# Substitutions in a minibinder against a Fibrobacter protein

The target was a Fibrobacter succinogenes major paralogous domain-containing protein from an unclassified Fibrobacter.

Target sequence, possibly a single domain: MPTSSYFDMTNQFNEKVSYGEFTDPRDGHKYRTVSLKDGIYYTDTLVYFAENLNFGKMIAGGTVQGDSTKYCYDDDPWYCENGWGGLYTWSNAMNLPSVCDSVSLGSEQCNYSFARDKDGKLIDGEIIHQGLCPDGWHIANDGEWANLQTKSSNSVAYYMGSKVAGFGSNDYGLSILPTGCWIPLGGKFDSIKKYSLYWLPQQYPDYDDSAYGVIIQSIDVSRTARSVKTQAFPVRCVKNY

Starting binder: MDKQVKQQLKQLKDPYLFAKKKFKDSKKGKKIIKEIEELLEKLKGKSDEEVQELINKFVDEYIEYFIFQNKF

Backbone model:
Amino acid sequence: MPTSSYFDMTNQFNEKVSYGEFTDPRDGHKYRTVSLKDGIYYTDTLVYFAENLNFGKMIAGGTVQGDSTKYCYDDDPWYCENGWGGLYTWSNAMNLPSVCDSVSLGSEQCNYSFARDKDGKLIDGEIIHQGLCPDGWHIANDGEWANLQTKSSNSVAYYMGSKVAGFGSNDYGLSILPTGCWIPLGGKFDSIKKYSLYWLPQQYPDYDDSAYGVIIQSIDVSRTARSVKTQAFPVRCVKNY
Amino acid sequence: MDKQVKQQLKQLKDPYLFAKKKFKDSKKGKKIIKEIEELLEKLKGKSDEEVQELINKFVDEYIEYFIFQNKF
Repeated sequence: MPTSSYFDMTNQFNEKVSYGEFTDPRDGHKYRTVSLKDGIYYTDTLVYFAENLNFGKMIAGGTVQGDSTKYCYDDDPWYCENGWGGLYTWSNAMNLPSVCDSVSLGSEQCNYSFARDKDGKLIDGEIIHQGLCPDGWHIANDGEWANLQTKSSNSVAYYMGSKVAGFGSNDYGLSILPTGCWIPLGGKFDSIKKYSLYWLPQQYPDYDDSAYGVIIQSIDVSRTARSVKTQAFPVRCVKNY
Repeated sequence: MDKQVKQQLKQLKDPYLFAKKKFKDSKKGKKIIKEIEELLEKLKGKSDEEVQELINKFVDEYIEYFIFQNKF
């Protein structure tokens, strides 16, 4: 790899936010957390990681993930270690066997289920699926991302995004970074500075190899994206409630 | 054909069929469908190395479509 020019992370966080802190007992990684009530779907505060999950052993992009592994952008551990976090295939993020990237949940080869219906909608409220998140936390679900959309979707991405790379204003303190992803077609990391993408605990209907993701640009959030499960995205965790 | 190249072709086929099903009537959708069809024709008779190189170049040009099949 050519020598990369690393990002200046000085303004990753919003200094006006009173962050909490969580230490993952599995590996000692520390994460800032932010408590937010600024949503139309919840009357109580939710506690979000203000950093991407970084759990797992780094392996090279394109190696089948599992057993608590991750990629780091450009196969460079600096990104994992400096707030950009791990990149996880969908099955790995969900703490499922890698065969679940090829077949649907509930099939004989992937006989698992989340608390949601056949269309991936919440059953009686929220999907609470731990995946690779630490004990007491779960993969941020569709409702929890929707909670961050208060009055208008036109500005919500900008309020989520860190000032790093000019991505956002970070008014919410979530400090979302434009992480890019791993793409198995072509076998590469791509789209750093352009997008942040997050797995949802939700399969895409009628496509065994696909799941929903959240796409965050500086001006737009989409929660309806279809993505191939063997792509690798960051993960955000929400405290159980 | 090499196992890796077969996997790449399979991974190209799914987004192609998805575009034909979901995006065939839009300007961007018609373009990506046509471009993938032209790519598939170019791949005929190529060595595994040439196939992989052509796929890599095509993915670079249309990266957003292959990351997420949304808004075409």

All structures and binding outcomes here were predicted by computation, not measured in a laboratory.

## Q11L + F68M + N70D

In the Q11L + F68M + N70D variant, the predicted interaction with the target was strengthened relative to the starting binder. In the binder's first helix, L11 packed against target P184 and L185 as glutamine had, but offered these nonpolar residues a nonpolar partner. In the binder's C-terminal loop, M68 stayed against target Y195 and I215 and exchanged L197 for Q217. Binder D70 kept the hydrogen bond to target S222 and added bonds to T224 and the A225 backbone. No substitution could be credited alone, and all three entered the baseline, the best design so far.

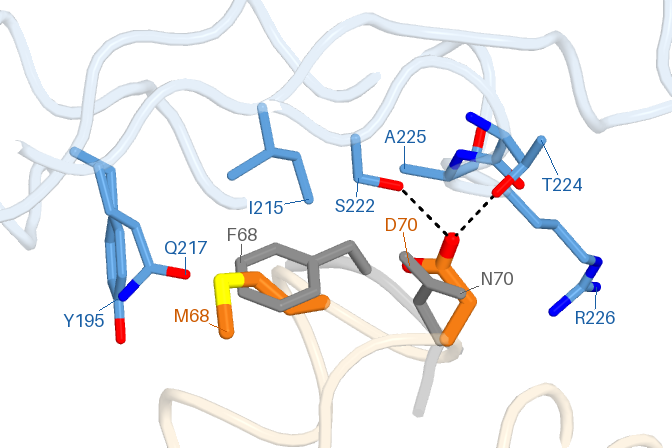
F68M and N70D near target Y195, I215, S222 and T224, with old side chains gray, new ones orange and target residues blue. Only one of the repeated predictions is pictured each time, with dashes for its possible hydrogen bonds; the text follows the consensus of the predictions, so the two can differ.

## L12M + K21I + I55S

Compared with the baseline, L12M + K21I + I55S produced far looser predicted binding, with no reliable placement on the target. Binder L12 and I55, on the first and third helices, had both packed against target L185, whereas binder K21 only grazed target Y207. A small polar serine may have left L185 poorly covered. The baseline stood.

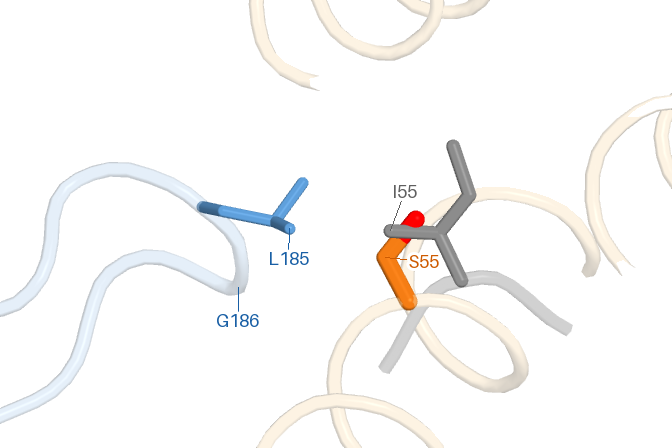
I55S beside target L185 and G186.

## L11M

L11M on its own greatly impaired predicted binding, left the binder's position uncertain and was discarded. Binder L11 had rested on target P184 and L185. Methionine is also nonpolar, but the unbranched glutamine had been tolerated here at the start, so neither polarity nor branching offered a simple explanation.

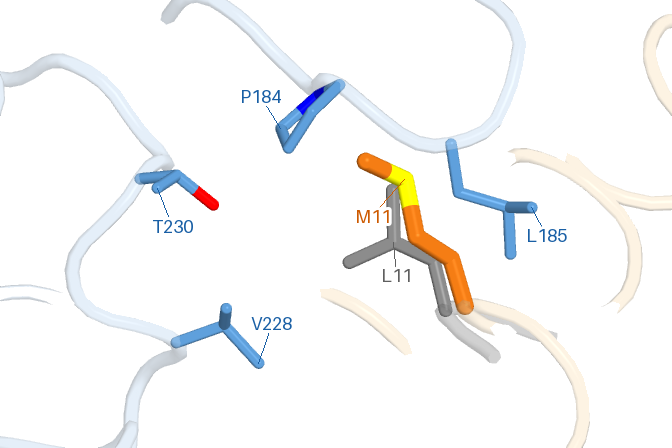
L11M near target P184, L185, V228 and T230.

## M68R

Checked in silico, M68R looked like an upgrade. Binder R68 still packed against target Y195 and I215 and, in place of methionine's contact with Q217, formed a salt bridge with target D220. Arginine can do both because its charged tip sits on a long hydrocarbon stem. The new charge pair probably explained the gain, which came even though binder I67 lost contact with target C181. R68 joined the baseline.

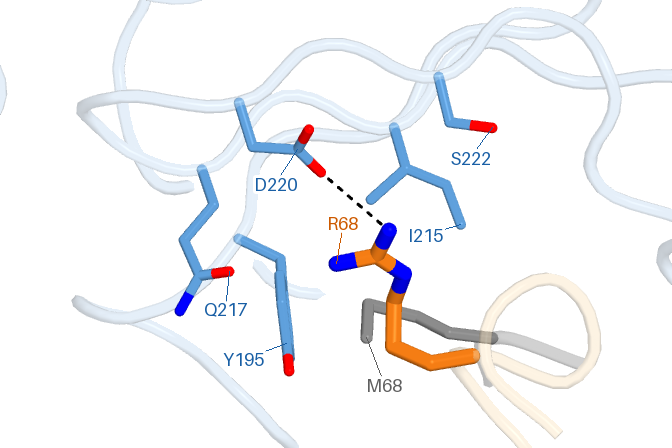
M68R among target Y195, I215, Q217 and D220.

## Q8L + F18W + V59S

The Q8L + F18W + V59S variant was predicted to bind far less strongly than the baseline, found no dependable pose and was dropped. Binder Q8 had hydrogen-bonded to the backbone of target P184 and G186, which a leucine side chain cannot do. Binder V59 had packed on target L185, and binder F18 on target Y207 and R226. Lost hydrogen bonds, a polar serine or an oversized tryptophan could each have contributed.

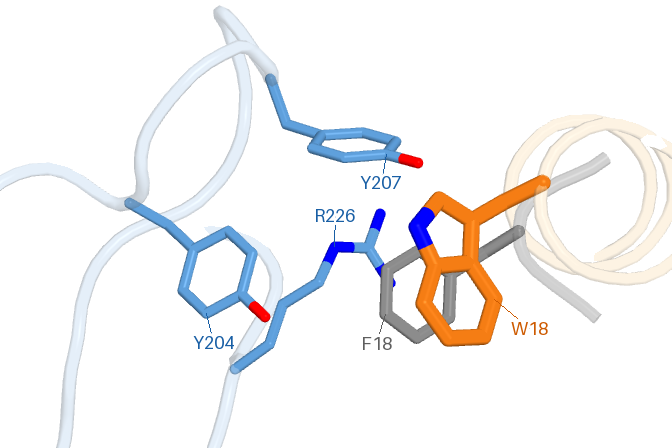
F18W near target Y204, Y207 and R226, with the variant laid onto the earlier design's pose.

## D14Y + F18M + K21D + I67L

In the D14Y + F18M + K21D + I67L variant, the modelled interaction was weakened, so the baseline was retained. Binder Y14 packed on target Y207 and D209, removing aspartate's unfavorable approach to D209 but also its salt bridge with R226. Binder M18 and L67 kept their predecessors' partners, D21 gained a hydrogen bond to target Y207, and D70 stopped packing on target A225. The lost salt bridge may have outweighed the new contacts.

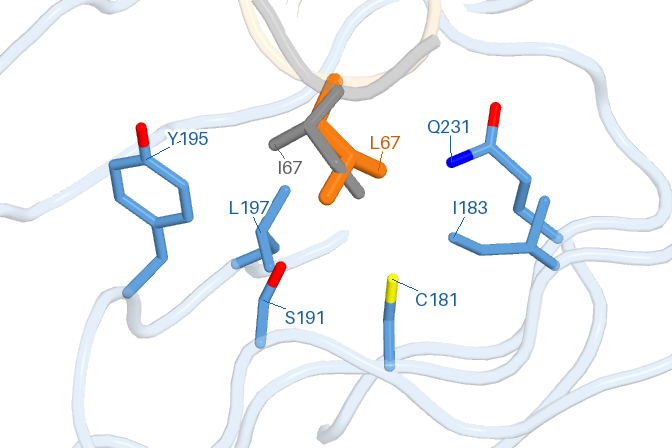
I67L near target C181, I183, Y195 and L197.

## I63V + R68K + Q69P + D70N

Relative to the baseline, I63V + R68K + Q69P + D70N gave looser predicted binding and was not kept. The shorter binder V63 no longer packed on target I183. Binder K68 hydrogen-bonded to target Q217 but lost I215 and the D220 salt bridge, so keeping the charge did not keep the interaction. Binder P69 gave up the hydrogen bond to target R226, and N70 traded its bond to target S222 for one to the T224 backbone. Together these changes probably loosened the loop's grip.

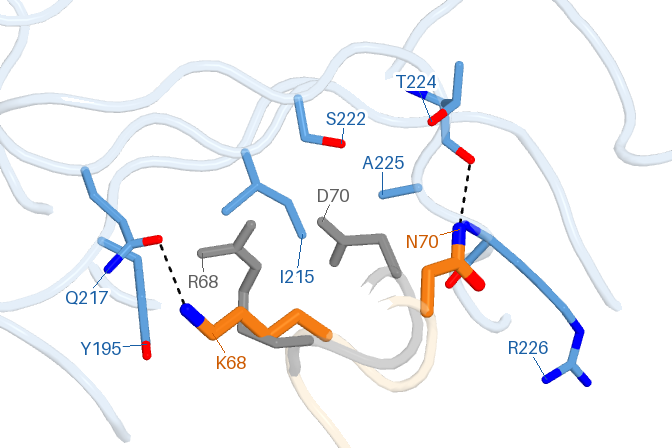
R68K and D70N near target Y195, Q217, S222 and T224.

## I67L + R68F + Q69P + K71L

The combination I67L + R68F + Q69P + K71L severely impaired predicted binding and was set aside. Binder L67 added packing on target C181, and F68 on target L197. However, both the R68 and K71 salt bridges to target D220 disappeared, as did the binder's side-chain hydrogen bonds from Q69 to R226 and from D70 to S222. Binder E64 also lost its salt bridge with target K194. Extra nonpolar contact apparently could not replace this polar network.

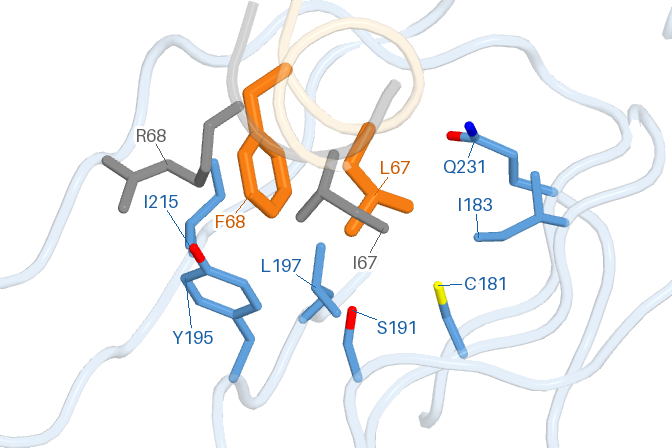
I67L and R68F against target C181, I183, Y195, L197 and I215.

## D14P + K22M + E64L + K71R

In silico, D14P + K22M + E64L + K71R looked like a major downgrade, with no trustworthy docking, and the baseline held. Binder D14 and E64 had formed salt bridges with target R226 and K194, which neither replacement could do, and proline may also have disturbed the first helix. Binder K22 had only brushed target Y207, while K71R preserved the charge facing target D220.

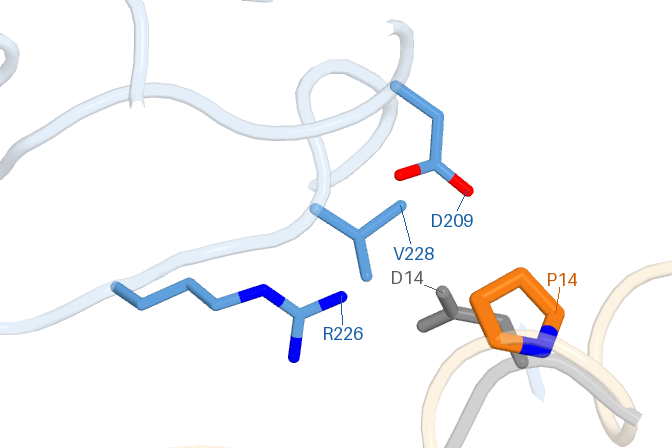
D14P near target D209, R226 and V228.

## L11K + F18Y + I63V

The L11K + F18Y + I63V variant was expected to bind much more weakly than the baseline, lacked a credible pose and was abandoned. Lysine brought a charge to a binder position that had faced nonpolar target P184 and L185, a plausible liability. The other substitutions added a hydroxyl to the ring lying on target Y207 and R226 and shortened the side chain on target I183 and D190.

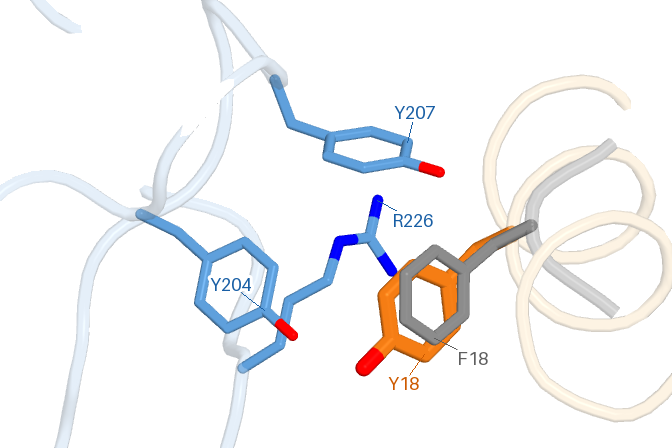
F18Y near target Y204, Y207 and R226, with the variant superimposed on the earlier design's pose.

## Q8I + L12I + D70N

With Q8I + L12I + D70N, the predicted interaction was greatly weakened and no settled complex emerged, leaving the baseline unchanged. Isoleucine could not reproduce binder Q8's hydrogen bonds to the target backbone, and its branch near the main chain may have fitted target L185 differently from binder L12. Asparagine at binder position 70, near target S222, had been compatible with a pose before, so the helix substitutions seemed likelier causes.

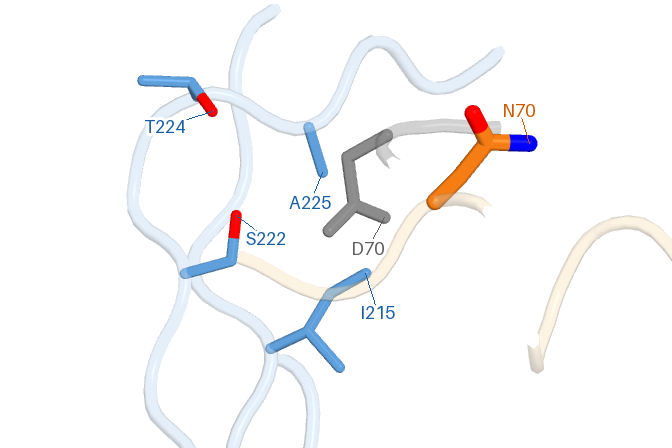
D70N near target S222, T224 and A225, with the variant placed in the earlier design's pose.

## L12F + D14L + F66W + Q69K

Against the baseline, L12F + D14L + F66W + Q69K produced far looser computed binding without a well-defined pose, and was rejected. Binder L12 and F66 had both packed on target L185, and enlarging them together may have crowded it. Binder D14 and Q69 had both engaged target R226. Their replacements removed a complementary charge and introduced a potentially repulsive one.

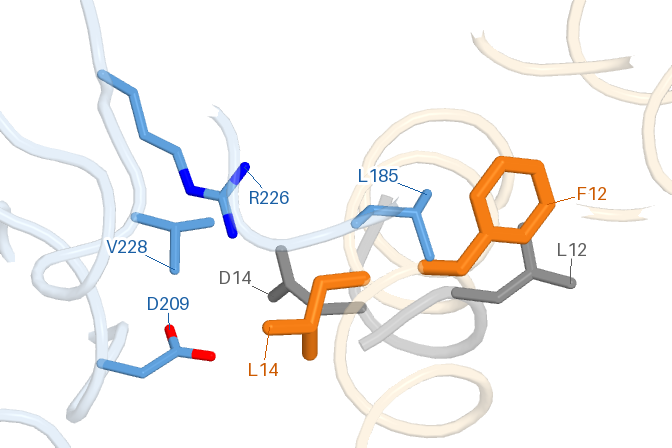
D14L and L12F near target L185, D209 and R226, with the variant laid onto the earlier design's pose.

## Q8H + L11I + K22D + I67M

The set Q8H + L11I + K22D + I67M sharply impaired predicted binding, gave no convincing placement and went no further. Binder Q8 and L11 had both met target P184 and L185, where the new shapes may have fitted poorly. Binder K22 had been marginal to target Y207, and binder I67 had packed on target I183 and Y195. These contacts did not single out a cause.

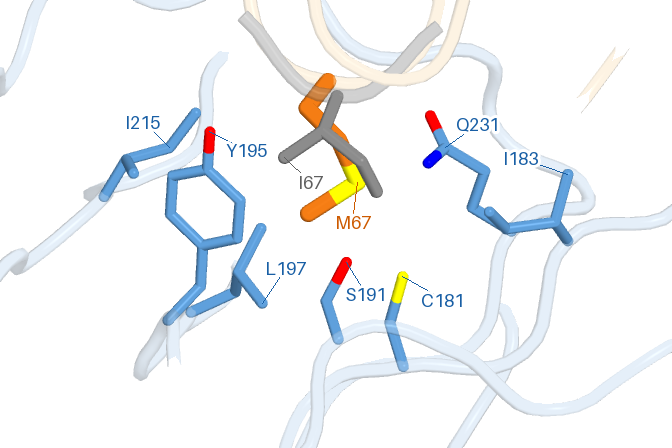
I67M near target C181, I183, Y195 and L197.

## Q8F + V59N + D60W

Checked computationally, Q8F + V59N + D60W looked like a steep downgrade, with the binding mode unresolved, so the baseline remained. Phenylalanine could not supply binder Q8's hydrogen bonds, asparagine made a binder contact with target L185 polar, and tryptophan ruled out binder D60's salt bridge with target K188. Any of these could have mattered.

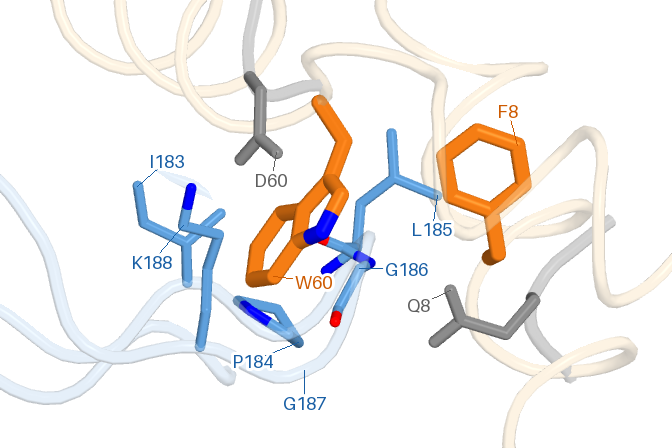
Q8F and D60W near target P184, L185, G186 and K188, with the variant superimposed on the earlier design's pose.

## I36L + D60S + I63V + I67L

The I36L + D60S + I63V + I67L variant was predicted to bind more strongly and became the baseline. Binder L67 kept target I183 and Y195 and also reached C181 and L197, while V63 retreated to glancing contacts. Binder S60 replaced the salt bridge to target K188 with a hydrogen bond. Position 36, in the binder's second helix, made no steady target contact before or after.

Elsewhere, binder Q8, K22 and N56 gained contacts with target G186, Y207 and K188 respectively, while binder E64 let go of target K194 and Y195. Fuller packing by L67 may have helped. However, I67L and I63V had each appeared in variants that fared worse, so the gain could be assigned only to the combination.

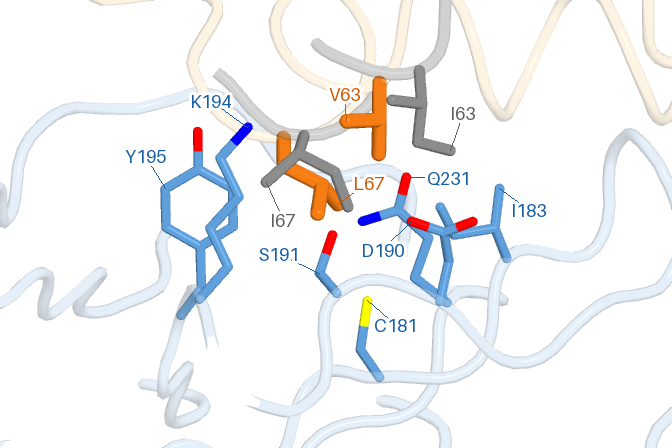
I67L and I63V near target C181, I183, D190 and Y195.

## L11V + L67I + R68V + D70G

In the L11V + L67I + R68V + D70G variant, the predicted interaction was much weakened, no reliable pose remained, and the baseline was kept. Valine shortened the binder side chain facing target P184 and L185, and L67I reversed part of the preceding gain. Binder V68 and G70 could not provide the side-chain interactions with target Q217, D220 and S222, so both ends of the interface probably suffered.

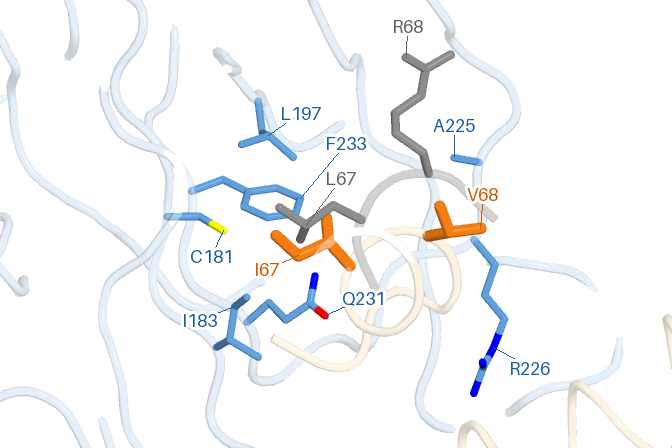
L67I and R68V near target C181, I183, L197 and A225, with the variant placed in the earlier design's pose.

## The best design and what the target favored

The best design carried Q11L + I36L + D60S + I63V + I67L + F68R + N70D. Its interface was confidently modelled, and its predicted binding was far better than the starting binder's.

Final binder: MDKQVKQQLKLLKDPYLFAKKKFKDSKKGKKIIKELEELLEKLKGKSDEEVQELINKFVSEYVEYFLRQDKF

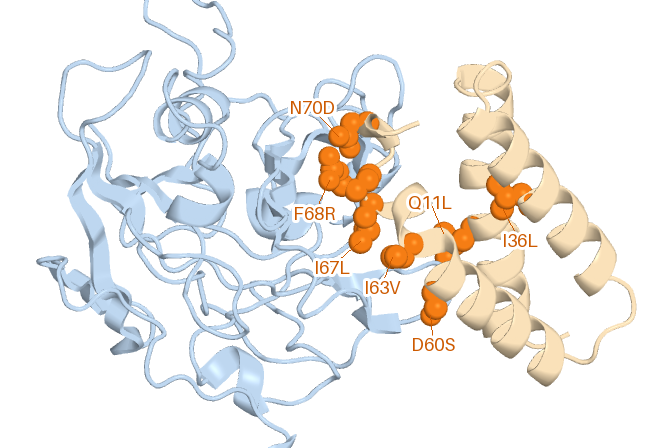
The final complex, with the target pale blue, the binder pale orange and side chains that differ from the start as orange spheres.

The predictions favored a nonpolar collar around target L185, formed by binder L11, L12, I55, V59 and F66, with binder Q8 hydrogen-bonding to the neighboring target backbone. Every variant that altered this arrangement lost its pose, although only L11M was tested alone. Nearby, the best design placed leucine at binder position 67 against target C181, I183, Y195 and L197, with a small valine at 63 and binder N56 and S60 hydrogen-bonding to target K188.

Around target D220, S222 and R226, the predictions favored complementary polar side chains. Arginine at binder position 68 had the clearest support, combining packing with a salt bridge to D220, which binder K71 also engaged. Binder D70 hydrogen-bonded to S222, and binder D14 and Q69 held R226, with binder F18 packed against it and target Y207.

The predictions argued against reshaping the collar, even conservatively, or making it more polar. They also disfavored variants that put proline at binder position 14 or 69, or traded the charged contacts with target D220 and R226 for nonpolar packing.